# Substitutions in a minibinder against protein adenylyltransferase

The starting design is a helical minibinder of 74 residues that rests mainly its second and fourth helices on the target, a protein adenylyltransferase or one domain of it. All structures and binding effects described here are predicted, not measured.

Target sequence: MLTADDILGALAEHRERIRSLGVRRIGVFGSFARGEEHEESDIDILIEFKEGGRSFDTYMDLKFFLEDLFGRRVDLVDRDAIKPALAPHILRNVRYVPGV

Starting design: SLLDLVKEEFSDDPELFKEFMSDFKTFLKSFAGIEGELSDEEALQLLKQKDGISEKEAMESIKEWKKKKRAKRQ

Computed backbone of the complex, before any changes:
Amino acid sequence: MLTADDILGALAEHRERIRSLGVRRIGVFGSFARGEEHEESDIDILIEFKEGGRSFDTYMDLKFFLEDLFGRRVDLVDRDAIKPALAPHILRNVRYVPGV
Amino acid sequence: SLLDLVKEEFSDDPELFKEFMSDFKTFLKSFAGIEGELSDEEALQLLKQKDGISEKEAMESIKEWKKKKRAKRQ
Repeated sequence: MLTADDILGALAEHRERIRSLGVRRIGVFGSFARGEEHEESDIDILIEFKEGGRSFDTYMDLKFFLEDLFGRRVDLVDRDAIKPALAPHILRNVRYVPGV
Repeated sequence: SLLDLVKEEFSDDPELFKEFMSDFKTFLKSFAGIEGELSDEEALQLLKQKDGISEKEAMESIKEWKKKKRAKRQ
């Protein structure tokens, strides 16, 4: 079964590709970060884009790349677009890839 | 209209049109900070406004999404 450590390792292996899509920082949150995932769990990924790096195109390119990489649905959330009321809940357990 | 062009682009695969609109609205909520329910027309107008792109450029992005999505679905 896929784990948060597996996800973080795969993201790290592809950090240059991910950076080429305008990403400054990337991490996993949600059920995987809490160790509560099940076989069909979607992967929740937190993104911080470089200034001027976000667009529908870069969002979808990253999403498609990650879904191919992990073989399941990936939900991308932009750190800067998180509603203030939700931010502490999401950020409490996020696990970032080192050195992105 | 942009909506009319998008509907024509997906006329061969209406189910894929539904997927596109769902993904796009999810993008708007998750990445652009848009809240509330959006009609298909409103959502597509925001693409043009938020990215500052022409209708032609918007359609190119949508066609690229379609191509990539079909490749993933086989």

On binder helix 2, Phe20, Phe24 and Phe27 gather around target Phe56, while Ser30 and Phe31 meet the target strand carrying Asp78. On helix 4, Trp65 covers a hydrophobic patch, and Lys68 and Lys72 pair with acidic target residues. Each mutant is made from, and compared with, the parent, meaning the best design so far. Substitutions are always in the binder.

Mutant 1. Phe24Met and Phe27His replace two rings that touch target Phe56, the latter also touching Ser55 and Tyr59. Predicted binding trails that of the parent. The mutant cannot be placed reliably on the target. Poorer hydrophobic cover of target Phe56 is a plausible cause, but neither substitution can be blamed alone.

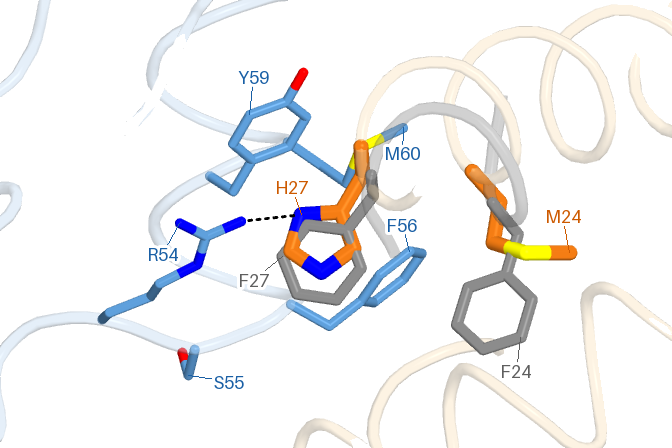
Phe24Met and Phe27His near target Phe56 and Tyr59, with old side chains gray, new ones orange and target residues blue. Throughout, dashed lines are the polar contacts of just the one model drawn; the text counts only contacts that most of the models share.

Mutant 2. Glu35Asp shortens a loop residue lying against target Lys83. Judged against the parent, it confers essentially no change in predicted binding and is not kept. Asp35 forms a salt bridge with that lysine, and binder Asp51 now meets target Ser55. A charge pair on a flexible loop may be worth little.

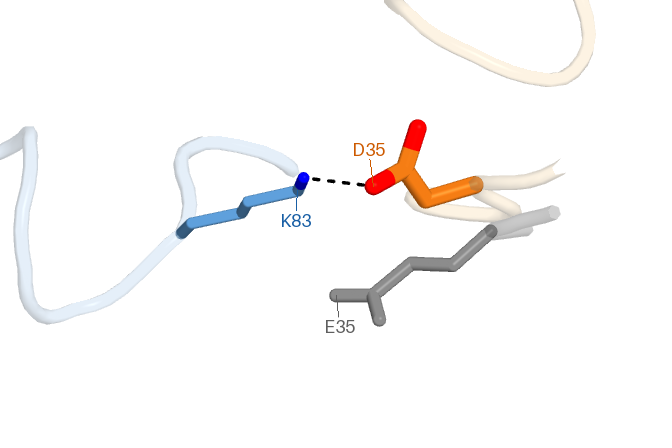
Glu35Asp beside target Lys83.

Mutant 3. Glu35Gln removes the charge from the same neighbour of target Lys83. This makes for a roughly unchanged binder in the prediction, so Glu35 stays. Gln35 only grazes the lysine, which again suggests a minor contact.

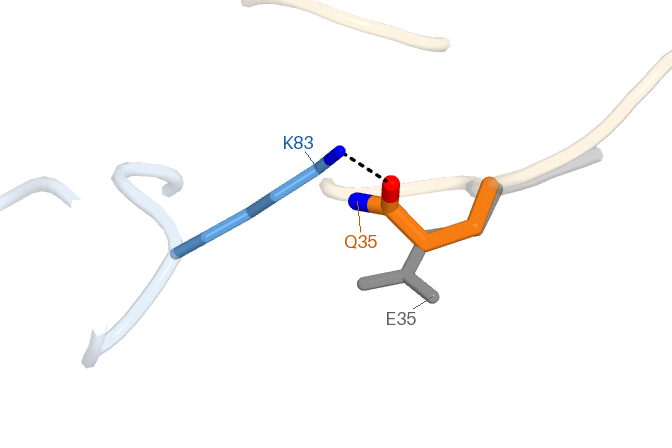
Glu35Gln beside target Lys83.

Mutant 4. Phe27Met and Trp65Met replace two aromatics, the first touching target Ser55, Phe56 and Tyr59, the second target Phe56, Met60 and Phe64. Computed binding falls short of the parent's. No dependable bound arrangement emerges. Flexible methionines probably stand in poorly for broad rings, though their separate effects are unknown.

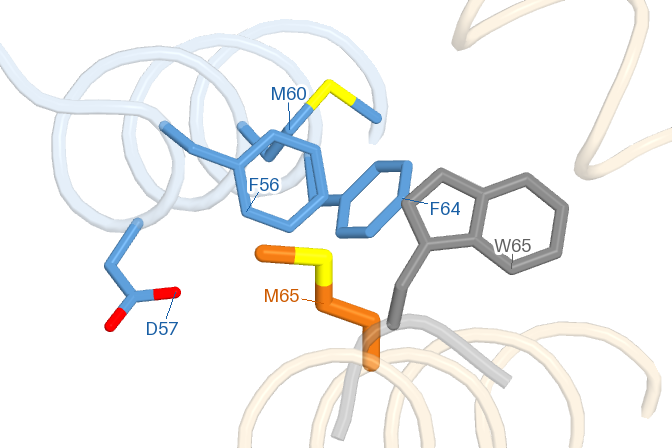
Trp65Met near target Phe56, Met60 and Phe64.

Mutant 5. Phe24Leu alters a contact with target Phe56, and Lys72Arg alters a residue that forms salt bridges with target Glu67 and Asp68, leans on target Phe64 and hydrogen-bonds to its backbone. Together they confer greatly improved predicted binding, and this mutant becomes the parent. Both new residues keep the old contacts, apart from that hydrogen bond. Binder Phe31 and Asp51 also gain contacts with target Arg54 and Ser55, respectively. The binder may be settling more snugly, but neither substitution can take the credit alone.

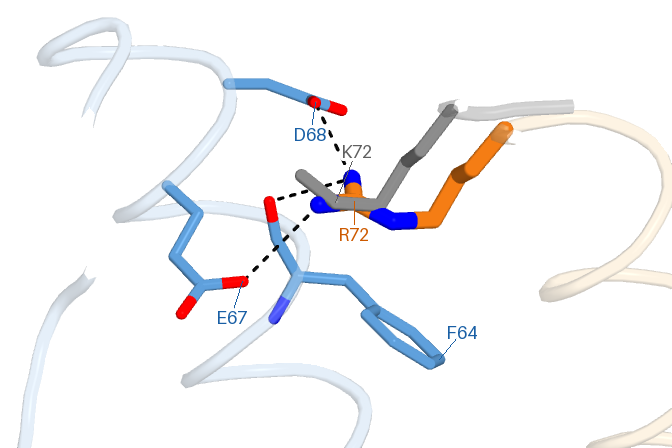
Lys72Arg with target Phe64, Glu67 and Asp68.

Mutant 6. Phe27Val shrinks the side chain against target Ser55, Phe56 and Tyr59, while Arg72Asn replaces the partner of target Phe64, Glu67 and Asp68. The pair is predicted to make a worse binder. Val27 trades target Ser55 for Met60, and Asn72 loses the salt bridges and hardly reaches target Phe64. Either the smaller packing surface or the changes around position 72 could be responsible.

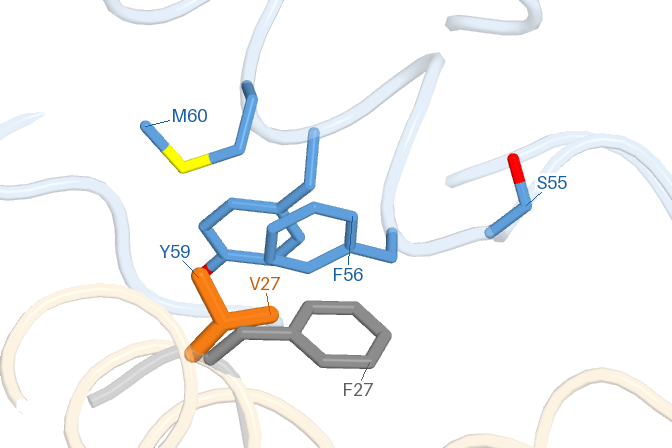
Phe27Val among target Ser55, Phe56, Tyr59 and Met60.

Mutant 7. Ala32Tyr enlarges a helix 2 residue that only brushes target Ala81. Modelled binding surpasses that of the parent, and Tyr32 is carried forward. The tyrosine lies against target Arg54, while binder Trp65 loses touch with target Phe64. An aromatic face suits arginine's long chain and flat charged tip, and likely adds a contact that alanine is too short to make.

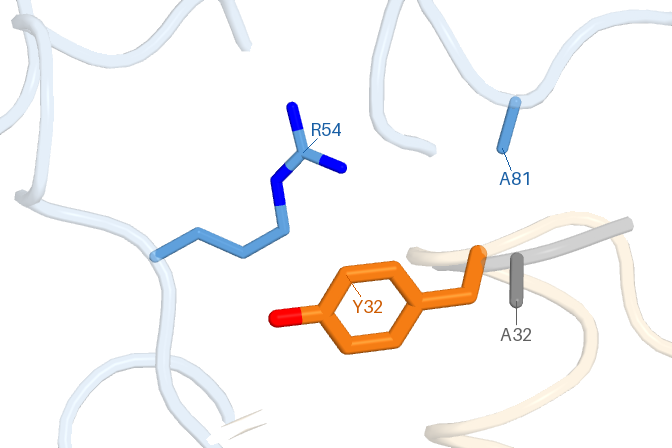
Ala32Tyr with target Arg54 and Ala81.

Mutant 8. Asp51Tyr changes a helix 3 residue that touches target Ser55 and hydrogen-bonds to the backbone of target Phe56. Relative to the parent, it confers sharply diminished predicted binding. Tyr51 retains both interactions and adds packing against target Phe56, so the contacts do not explain the loss. A small carboxylate may be especially suited to the backbone amides exposed where this target helix begins.

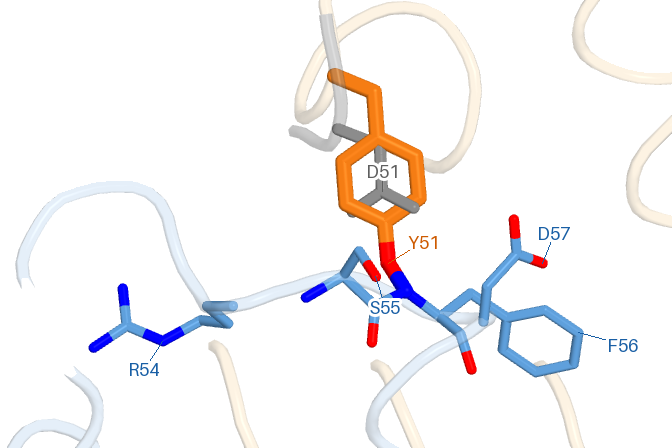
Asp51Tyr near target Ser55, Phe56 and Asp57.

Mutant 9. Asp51Glu lengthens the acid beside target Ser55 and Phe56, and Ser61Asp replaces a helix 4 hydrogen-bond partner of target Asp57. They make for a far worse binder in the model. Glu51 keeps the aspartate's contacts and binder Trp65 regains target Phe64, but Asp61 puts a negative charge next to target Asp57. Repulsion is a likely cost, and the longer acid at position 51 may contribute too.

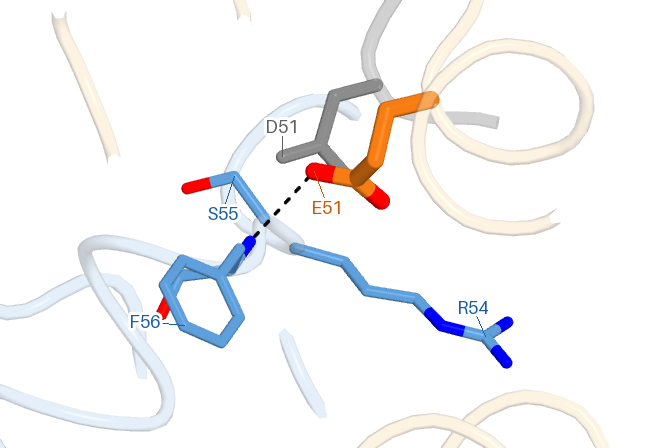
Asp51Glu near target Arg54, Ser55 and Phe56.

Mutant 10. Asp51Ile swaps the same partner of target Ser55 and Phe56 for a branched hydrocarbon. Predicted binding falls far behind the parent's. Ile51 still touches the serine, but its side chain cannot hydrogen-bond to the target backbone. Since the tyrosine and glutamate mutants keep that bond and also fare badly, aspartate's particular length and charge probably matter together.

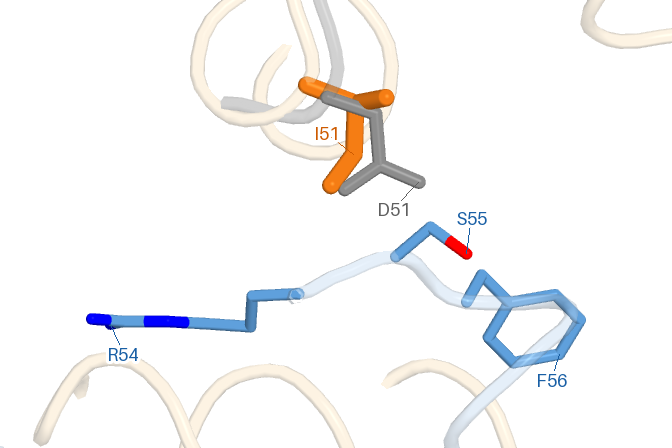
Asp51Ile near target Arg54, Ser55 and Phe56.

Mutant 11. Leu47Ile moves the branch point of a helix 3 side chain resting on target Phe56. Judged against the parent, it confers weaker computed binding. Ile47 touches the same ring, so the contacts offer no explanation. Branching nearer the backbone may suit the helix or the local fit less well.

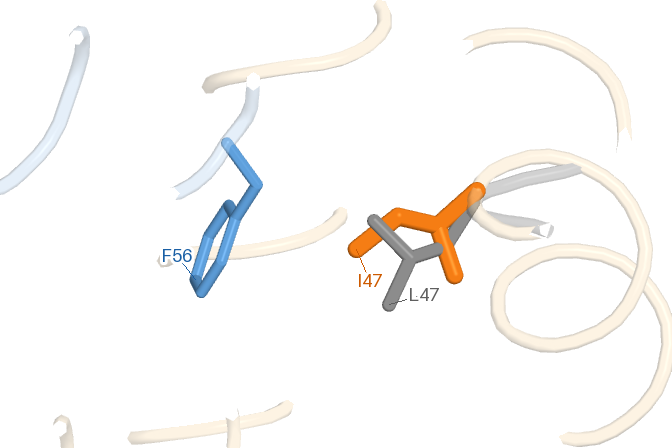
Leu47Ile beside target Phe56.

Mutant 12. Ser61Arg puts a long, positive side chain in place of the serine hydrogen-bonded to target Asp57. It is expected to make a poorer binder than the parent. Arg61 lies against that aspartate and forms a salt bridge, which leaves the loss unexplained. Confining and desolvating so large a residue may cost more than the pairing returns.

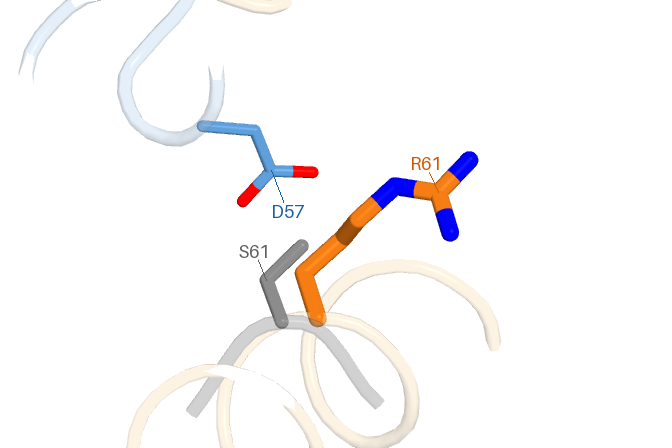
Ser61Arg beside target Asp57.

Mutant 13. Phe27Glu and Phe31Arg put charges in place of two helix 2 rings. The first touches target Ser55, Phe56 and Tyr59, and the second target Phe49, Arg54, Tyr59 and the strand from Leu76 to Asp78. Modelled binding trails the parent's by a wide margin. The complex is too uncertain for contacts to be read. Burying charges against this largely hydrophobic surface is probably costly, though the blame cannot be divided.

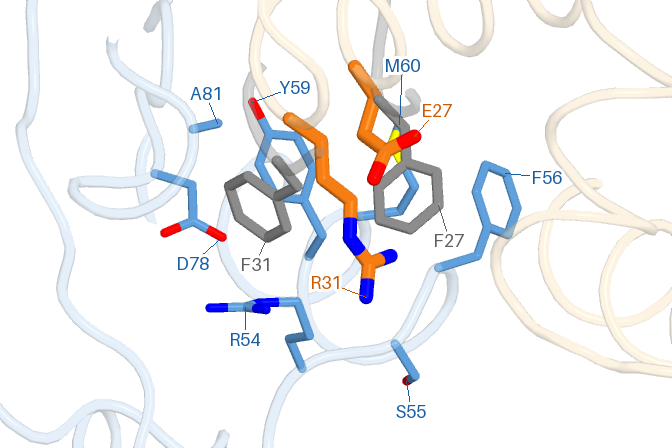
Phe27Glu and Phe31Arg near target Arg54, Phe56, Tyr59 and Asp78.

Mutant 14. Phe31Val trims the ring spanning target Phe49, Arg54, Tyr59 and that strand. Compared with the parent, it confers improved predicted binding and is carried forward. Val31 touches only target Arg54 and Tyr59, while binder Ser30 gains target Tyr59 and binder Trp65 regains target Phe64. The smaller hydrophobic residue may let the rest of the interface seat better.

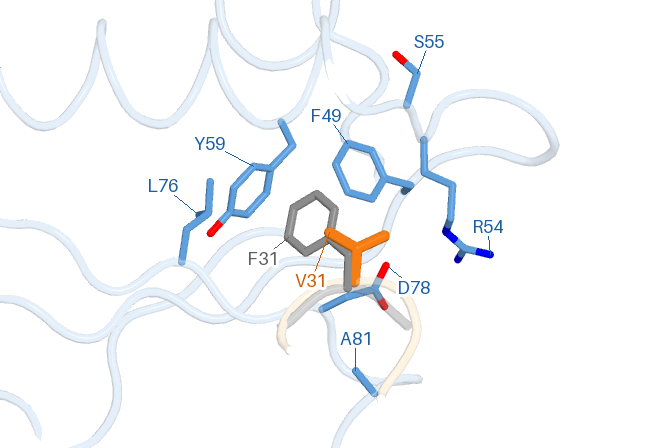
Phe31Val among target Phe49, Arg54, Tyr59, Leu76 and Asp78.

Mutant 15. Arg72Ala truncates the side chain that rests on target Phe64 and pairs with target Glu67 and Asp68. It makes for much the same binder in the prediction, and Arg72 stays. Ala72 has no lasting contact with the target, so those salt bridges seem to add little. This hints that positions 24 and 27 matter more than 72 in mutants 5 and 6, although neither is tested alone.

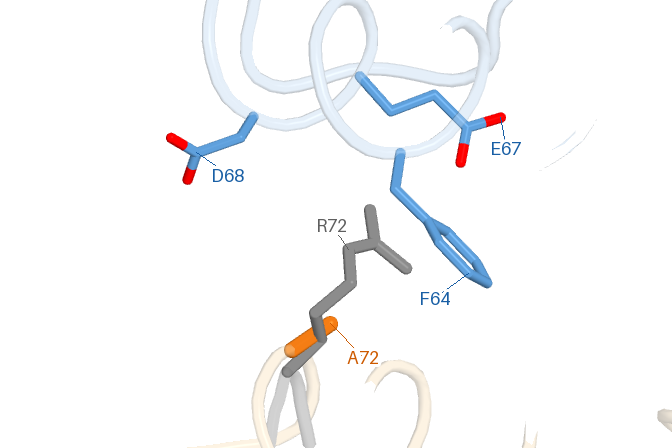
Arg72Ala with target Phe64, Glu67 and Asp68.

Mutant 16. Ser30Phe enlarges a helix 2 residue that touches target Tyr59 and shares a backbone-to-backbone hydrogen bond with target Asp78. Predicted binding resembles that of the parent, which keeps Ser30. Phe30 preserves the hydrogen bond and exchanges target Tyr59 for Asp75, Leu76 and Val77. The packing gained and lost may roughly cancel.

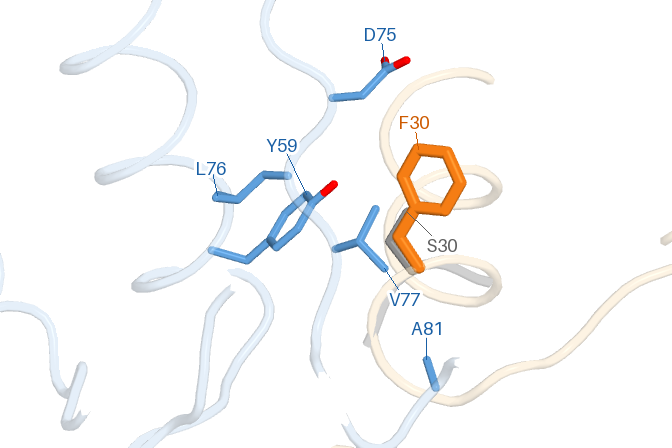
Ser30Phe near target Tyr59, Asp75, Leu76 and Val77.

The best design in the series is mutant 14, which carries Phe24Leu, Phe31Val, Ala32Tyr and Lys72Arg. It is predicted to bind far better than the starting design, and its interface is modelled with confidence.

Final design: SLLDLVKEEFSDDPELFKEFMSDLKTFLKSVYGIEGELSDEEALQLLKQKDGISEKEAMESIKEWKKKKRARRQ

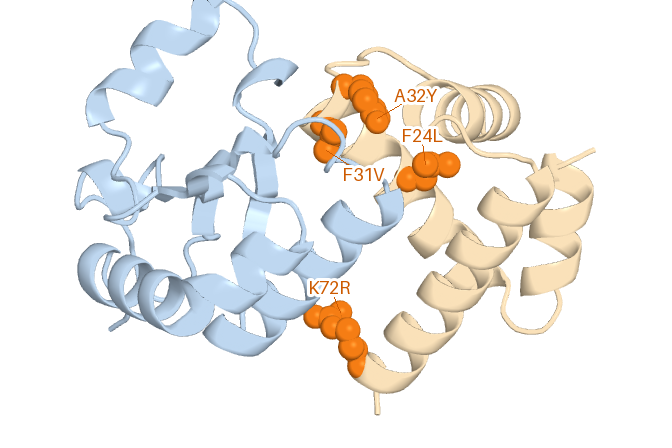
The final complex, with the target pale blue, the binder pale orange and side chains that differ from the start as orange spheres.

The predictions favor a binder that surrounds target Phe56 with hydrophobic side chains, here Phe20, Leu24, Phe27, Leu47 and Trp65, the last also covering target Met60 and Phe64. Near target Arg54 and Tyr59, they favor a compact hydrophobic residue at binder position 31 and tyrosine at 32. The preferred polar residues are short: binder Asp51 at the backbone of target Phe56, and binder Ser61 beside target Asp57. Binder positions 30, 35 and 72 tolerate the single substitutions tried, so the salt bridges at the latter two appear optional.

The predictions disfavor replacing binder Asp51, moving the branch point at position 47, and placing arginine or, probably, an acid at 61. Every paired change that removes binder Phe27 or Trp65 also lowers predicted binding, so those rings are best kept, and charges are best kept out of positions 27 and 31. On this target, a side chain's fit appears to count for more than how many residues it reaches.